Side-chain changes in a minibinder against a Rhodococcus (2Fe-2S)-binding protein

The starting design was a 79-residue helical minibinder that laid two helices against its target, a (2Fe-2S)-binding protein from Rhodococcus. All structures and effects were computational, with each outcome decided by a prediction rather than a measurement.

Target sequence: MTKVTYHLPDGTSARIDVEPGETLMNAALRNNLPGIVAECGGSCACATCHVHLPKKYSYCFTPPTDEETDLIAYLDAADDESRLSCQLVVDDSDNEIHIRVADSR

Starting binder: NNSSSSSASPKERRAAANIYRFYLREIRKLIREAKRRGEIDKARRRIRRELKTFLKIMRKLRLLSYYPELEEAIEEMLN

Modelled complex:
Amino acid sequence: MTKVTYHLPDGTSARIDVEPGETLMNAALRNNLPGIVAECGGSCACATCHVHLPKKYSYCFTPPTDEETDLIAYLDAADDESRLSCQLVVDDSDNEIHIRVADSR
Amino acid sequence: NNSSSSSASPKERRAAANIYRFYLREIRKLIREAKRRGEIDKARRRIRRELKTFLKIMRKLRLLSYYPELEEAIEEMLN
């Protein structure tokens, strides 16, 4: 089971146990993380789906497709660590990961 | 007021196609999961939200002109 710490734009953080096969977006939704449910309700391209994944954790996930990469390029606040949390599926490992939820309002 | 419709560049056309394919893939995954779990009503709400976000992005990028049939179909689904 992977433990993920979501660092939110307001400076708070939340630590969630993410089940194998679950996306980081769905885990955030089922835990009612502040700002995610109110902003987009789990939309894949909204601000709360957009996260910054430190490069040291990129080995935990499959690389983005061309489609994800092109969509990210049109989001505010995108950088070279940007991913969509709906595409970040955890596996069976016991990793601990830190991500930042983007502030693209 | 003045809505200027400017042509999208070849890069914007490619990005619009990729973004469209991304949303189709995600919507198909949602439908498959909902059928497997018997959660069709939840999936309908999430699909509507994905379509609204898709329209927002396509409007922000001025790319809906490449998919005129899609805009009308999505607006019907969102009514």

On binder helix 1, Ala15, Ile19, Phe22 and Tyr23 covered a hydrophobic patch around target Leu71 and Tyr74, while Arg21 and Arg25 formed salt bridges with target Glu67. Helix 2 ran along the target loop from Gly41 to Ala45 and reached target Tyr74 and Asp76. Each round modified the current lead, initially this design.

Round 1. Ile19→Phe with Glu50→Arg was predicted to weaken binding. Ile19 had rested against target Leu71 and Tyr74, and Glu50 had hydrogen-bonded to the backbone of target Cys44. The variant could not be placed reliably. Crowding by the ring or loss of the hydrogen-bond acceptor may have been responsible.

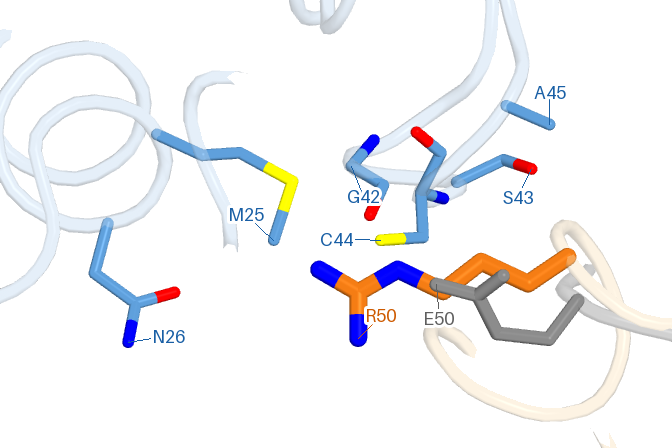
Glu50→Arg overlaid on the earlier pose, with the old side chain gray, the new one orange and target residues, including Ser43 and Cys44, blue. Only one of the repeated predictions is pictured each time, with dashes for its possible hydrogen bonds; the text follows the consensus of the predictions, so the two can differ.

Round 2. Ile57→Arg, on helix 2, was predicted to be harmful. Ile57 had only grazed target Ala45, and the variant's position was uncertain. A long, charged side chain may have been hard to accommodate there.

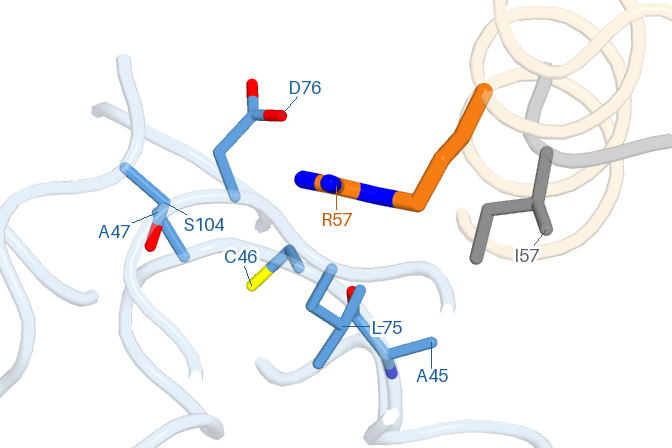
Ile57→Arg overlaid on the earlier pose, near target Ala45, Leu75 and Asp76.

Round 3. Together, Asn18→Asp and Arg46→Gln were predicted to be deleterious. The original residues had hydrogen-bonded to target Asp70 and Asn26, respectively, and no dependable complex emerged without them. Repulsion between the new aspartate and target Asp70 was plausible, but neither change was tested alone.

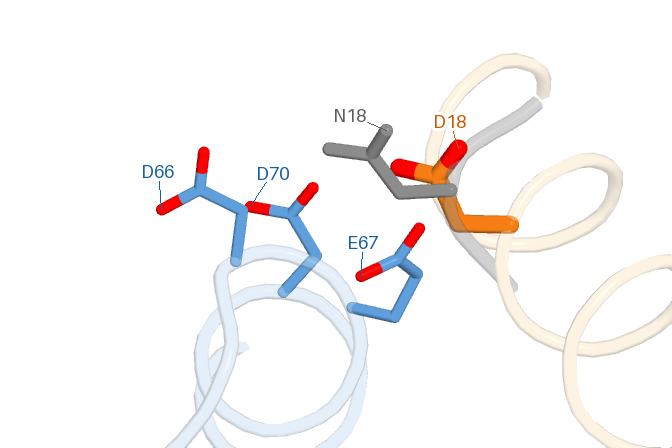
Asn18→Asp beside target Asp66, Glu67 and Asp70.

Round 4. Asn18→Arg was predicted to weaken binding, and its contacts could not be assigned. A positive charge evidently did not suffice beside target Glu67 and Asp70, suggesting that the site suited asparagine's short, neutral amide.

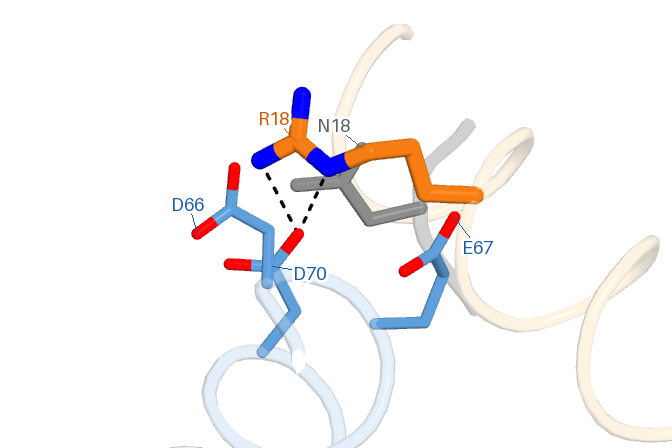
Asn18→Arg beside target Asp66, Glu67 and Asp70.

Round 5. Tyr67→Ile, on binder helix 3, was predicted to strengthen binding greatly, and the variant became the current lead. Neither residue made steady contact with the target. Elsewhere, binder Ile57 gained packing against target Tyr74, while binder Thr53 lost its hydrogen bond to target Ser43. The helices may have settled differently, but direct contacts did not explain the gain.

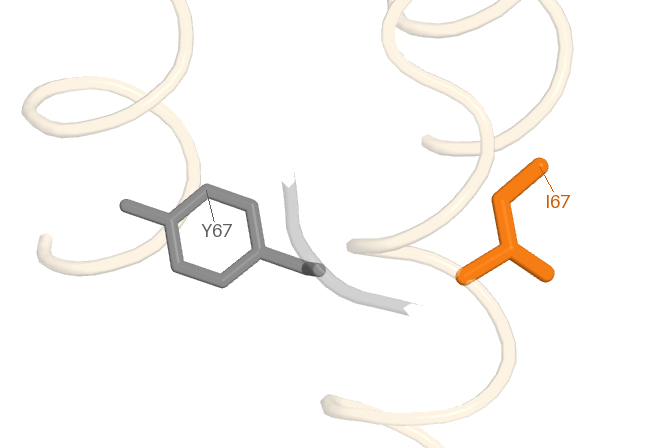
Tyr67→Ile, with the old binder overlaid on the new pose and no target residue close enough to draw.

Round 6. Leu30→Phe, on helix 1, was predicted to be very harmful. Leu30 had lightly touched target Gly41 and Ser43, whereas the variant found no reliable placement. A rigid aromatic ring may have fitted poorly beside this loop.

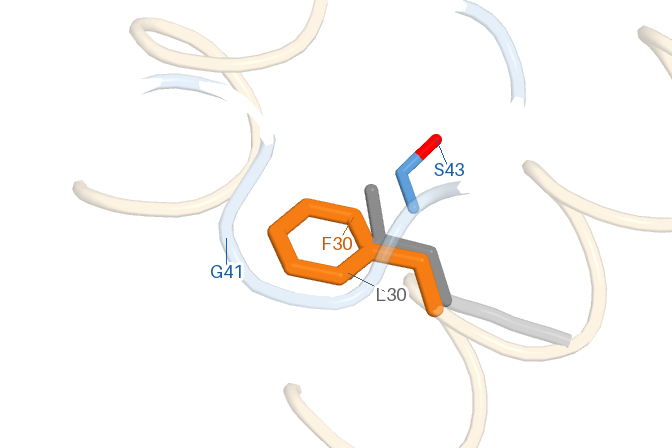
Leu30→Phe near target Gly41 and Ser43.

Round 7. For Leu30→Tyr with Arg46→Lys, the prediction was much weaker binding. Both positions had only skimmed the target in the current lead. Tyr30 now packed against target Gly42 and Ser43, Lys46 met target Gly41, and binder Glu50 gained hydrogen bonds to the loop. Binder Ile57, however, lost its packing against target Tyr74, which may have outweighed these additions.

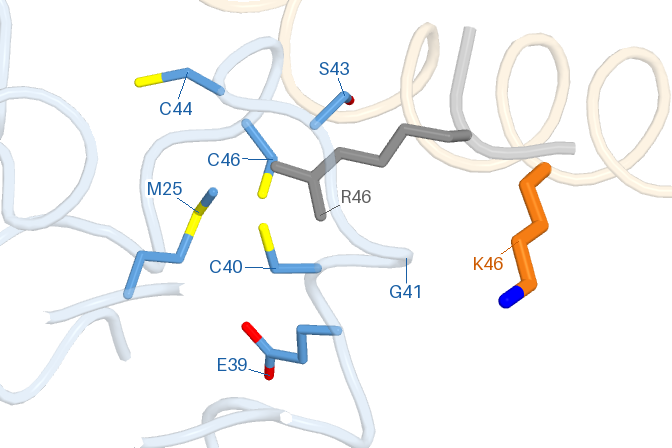
Arg46→Lys among target Met25, Glu39, Gly41 and Ser43.

Round 8. Leu30→Tyr alone was predicted to be strongly deleterious. Tyr30 merely brushed target Gly41, and although binder Glu50 gained a hydrogen bond to target Ser43, binder Ile57 again lost its packing against target Tyr74. Tyrosine thus sufficed for a large loss, perhaps because a ring at position 30 shifted the binder's seating.

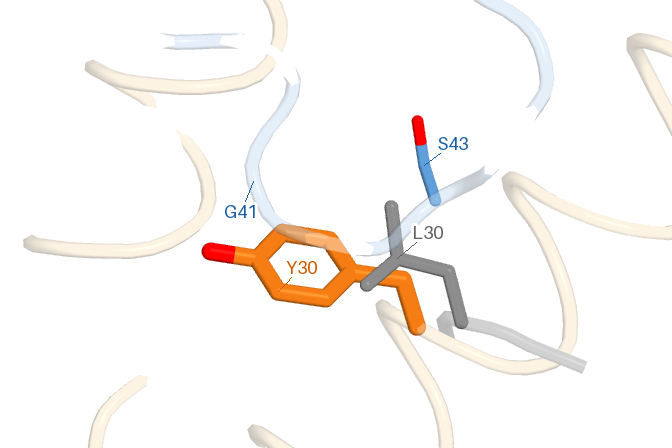
Leu30→Tyr near target Gly41 and Ser43.

Round 9. Combining Phe22→Val with Arg46→Gln was predicted to weaken binding sharply. Phe22 had nestled among target Cys44, Glu67, Leu71, Leu84 and Gln87, while Arg46 made only glancing contacts. The new complex was poorly defined. Valine was probably too small to fill the ring's site, although its effect was not isolated.

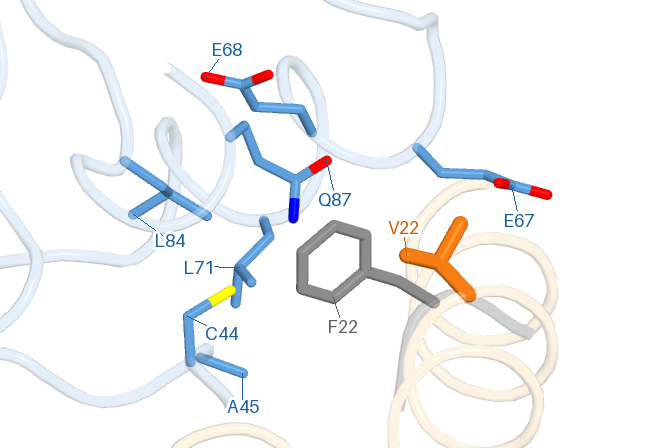
Phe22→Val overlaid on the earlier pose, among target Cys44, Leu71, Leu84 and Gln87.

Round 10. Asn18→Arg with Phe22→Leu was predicted to be very harmful. The pair removed both the amide bonded to target Asp70 and the ring against target Leu71, leaving no trustworthy arrangement. Because Asn18→Arg had been unfavorable alone, leucine's share remained unknown.

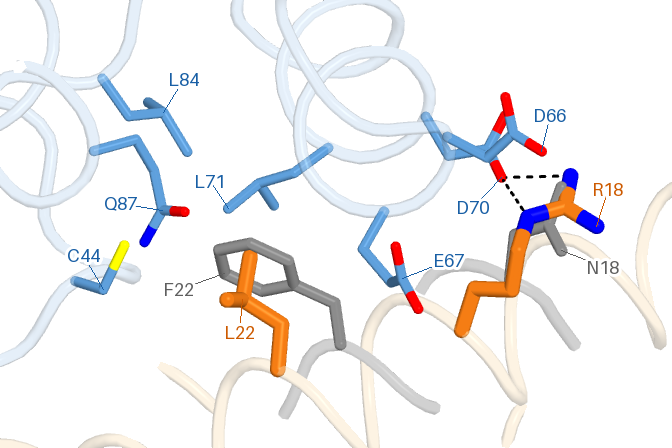
Phe22→Leu and Asn18→Arg with target Glu67, Asp70, Leu71 and Leu84.

Round 11. Glu26→Lys, on helix 1, was predicted to weaken binding substantially. Glu26 had hydrogen-bonded to target Gln87, whereas lysine only brushed target Met25, Cys44, Cys49 and Cys86. Lysine's charged amine cannot accept a hydrogen bond, so the lost bond or the reversed charge may have mattered.

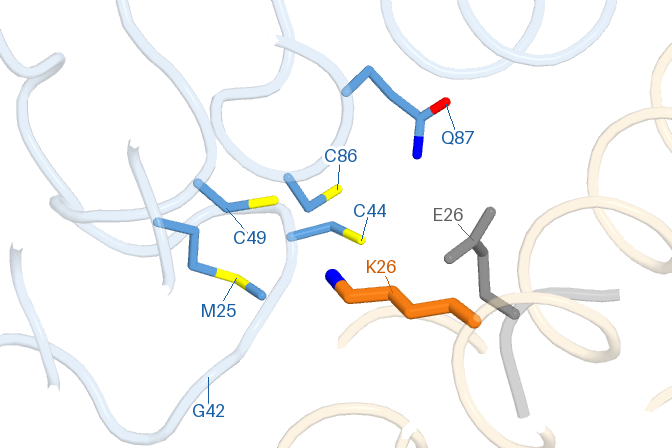
Glu26→Lys near target Cys44, Cys86 and Gln87.

Round 12. Ile19→Asp had a strongly deleterious predicted effect. Ile19 had lain against target Asp70, Leu71 and Tyr74, and the variant could not be positioned with confidence. Aspartate presumably sacrificed hydrophobic packing while bringing a like charge close to target Asp70.

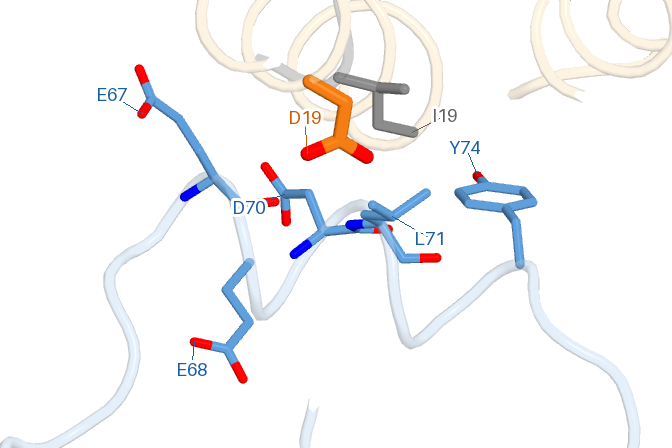
Ile19→Asp overlaid on the earlier pose, beside target Asp70, Leu71 and Tyr74.

Round 13. With Lys60→Tyr, on helix 2, binding was predicted to weaken markedly. Lys60 had made only marginal contact with target Tyr74 and Asp76, and tyrosine's contacts were unresolved. Loss of charge attraction to Asp76 was possible, but such light contacts did not explain the size of the effect.

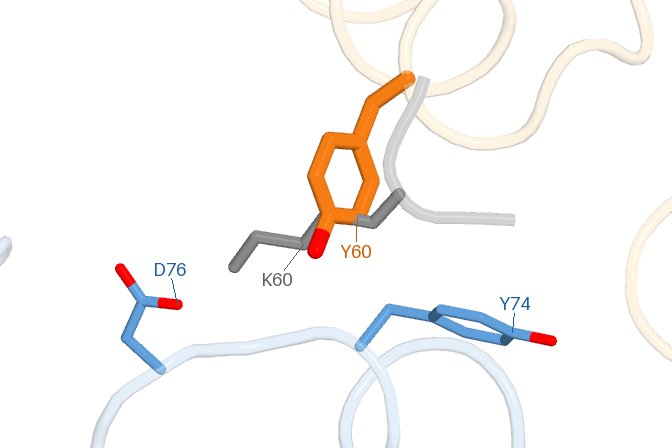
Lys60→Tyr near target Tyr74 and Asp76.

Round 14. Arg46→Met, on helix 2, was predicted to be beneficial and joined Ile67 in the current lead. Where arginine had skimmed the target loop, methionine packed against its Gly41 and Gly42. Binder Glu50 also gained hydrogen bonds to target Ser43 and the backbone of target Cys46. A flexible, uncharged side chain may have settled more closely onto the exposed glycine backbone.

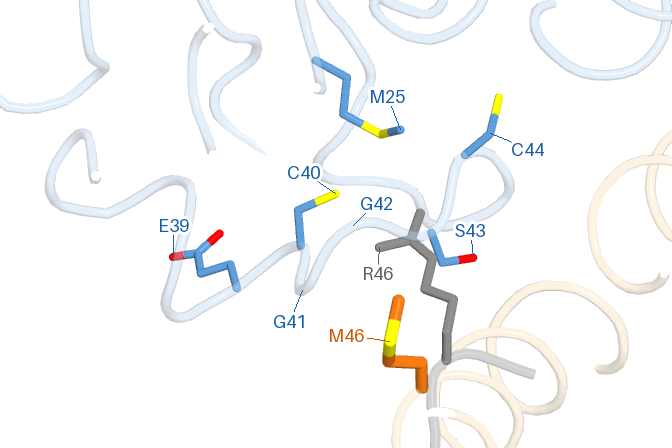
Arg46→Met beside target Gly41, Gly42 and Ser43.

Round 15. Tyr23→Leu was predicted to be highly deleterious. Tyr23 had reached from helix 1 to both target Ala45 and Leu71, and the variant lacked a dependable placement. Leucine, shorter and without a hydroxyl, probably could not span the target's loop and helix in the same way.

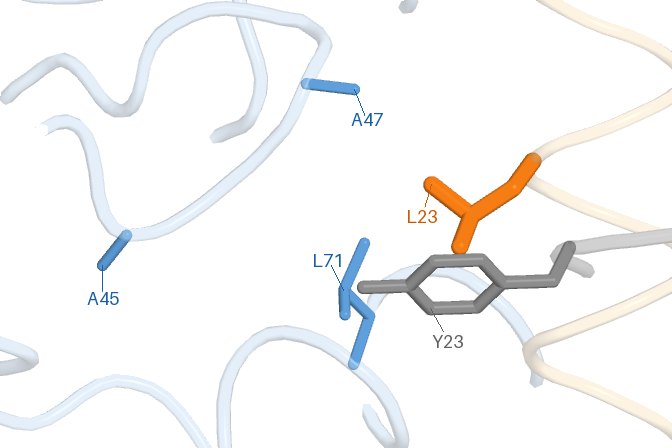
Tyr23→Leu near target Ala45, Ala47 and Leu71.

Round 16. Glu12→Phe, early in helix 1, was predicted to weaken binding greatly. Glu12 had scarcely reached target Tyr74, and no reliable complex was obtained with phenylalanine. The contacts offered no clear explanation.

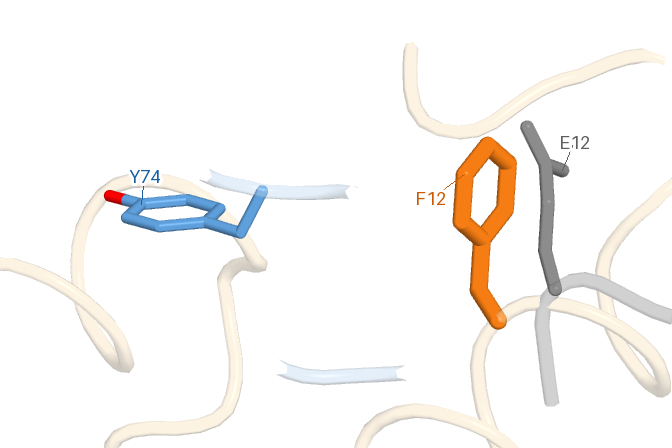
Glu12→Phe near target Tyr74.

Round 17. Ala15→Gln with Leu61→Ile was predicted to be helpful, and both changes were kept. On helix 1, Gln15 retained alanine's contact with target Asp70 and added packing and a hydrogen bond to target Tyr74. On helix 2, Ile61 lay against that tyrosine as leucine had. The new hydrogen bond was a plausible contributor, but the gain belonged to the pair.

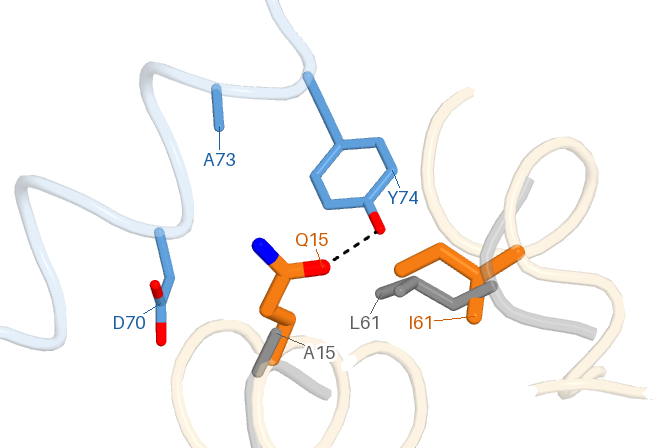
Ala15→Gln and Leu61→Ile around target Asp70, Ala73 and Tyr74.

The best design came from round 17 and carried Ala15→Gln, Arg46→Met, Leu61→Ile and Tyr67→Ile. It was predicted to bind far better than the starting design, with a confidently modelled interface.

Final binder: NNSSSSSASPKERRQAANIYRFYLREIRKLIREAKRRGEIDKARRMIRRELKTFLKIMRKIRLLSYIPELEEAIEEMLN

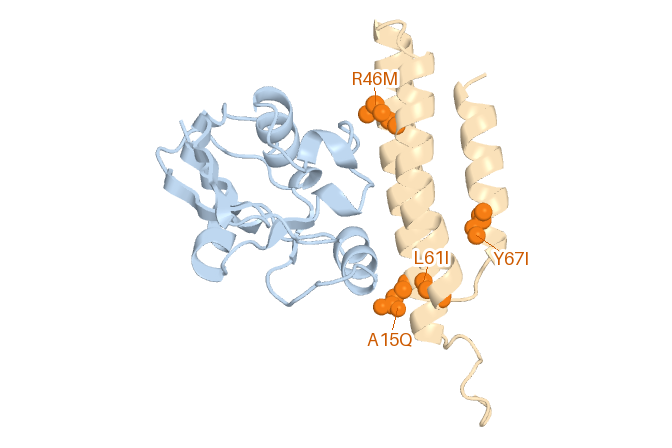
The final complex, with the target pale blue, the binder pale orange and side chains that differ from the start as orange spheres.

Overall, the predictions favored a hydrophobic center on the binder: Ile19 against target Leu71 and Tyr74, an aromatic Phe22 reaching target Leu84, and Tyr23 spanning target Leu71 and Ala45. Target Tyr74 was further enclosed by binder Ile57 and Ile61, with hydrogen bonds from binder Gln15 and Lys60. Away from the interface, binder position 67 favored isoleucine over tyrosine.

Around this center, the favored design met target Glu67 with positive Arg21 and Arg25, target Asp76 with Lys56, and target Asp70 with neutral Asn18. The target's glycine-containing loop suited aliphatic Leu30, uncharged Met46 and hydrogen-bonding Glu50. The predictions argued against aromatic rings at binder positions 12, 30 and 60, arginine at 18 or 57, aspartate at 19, leucine at 23 and lysine at 26. Shrinking Phe22 or reversing the charge of Glu50 was also disfavored, though tested only alongside other changes.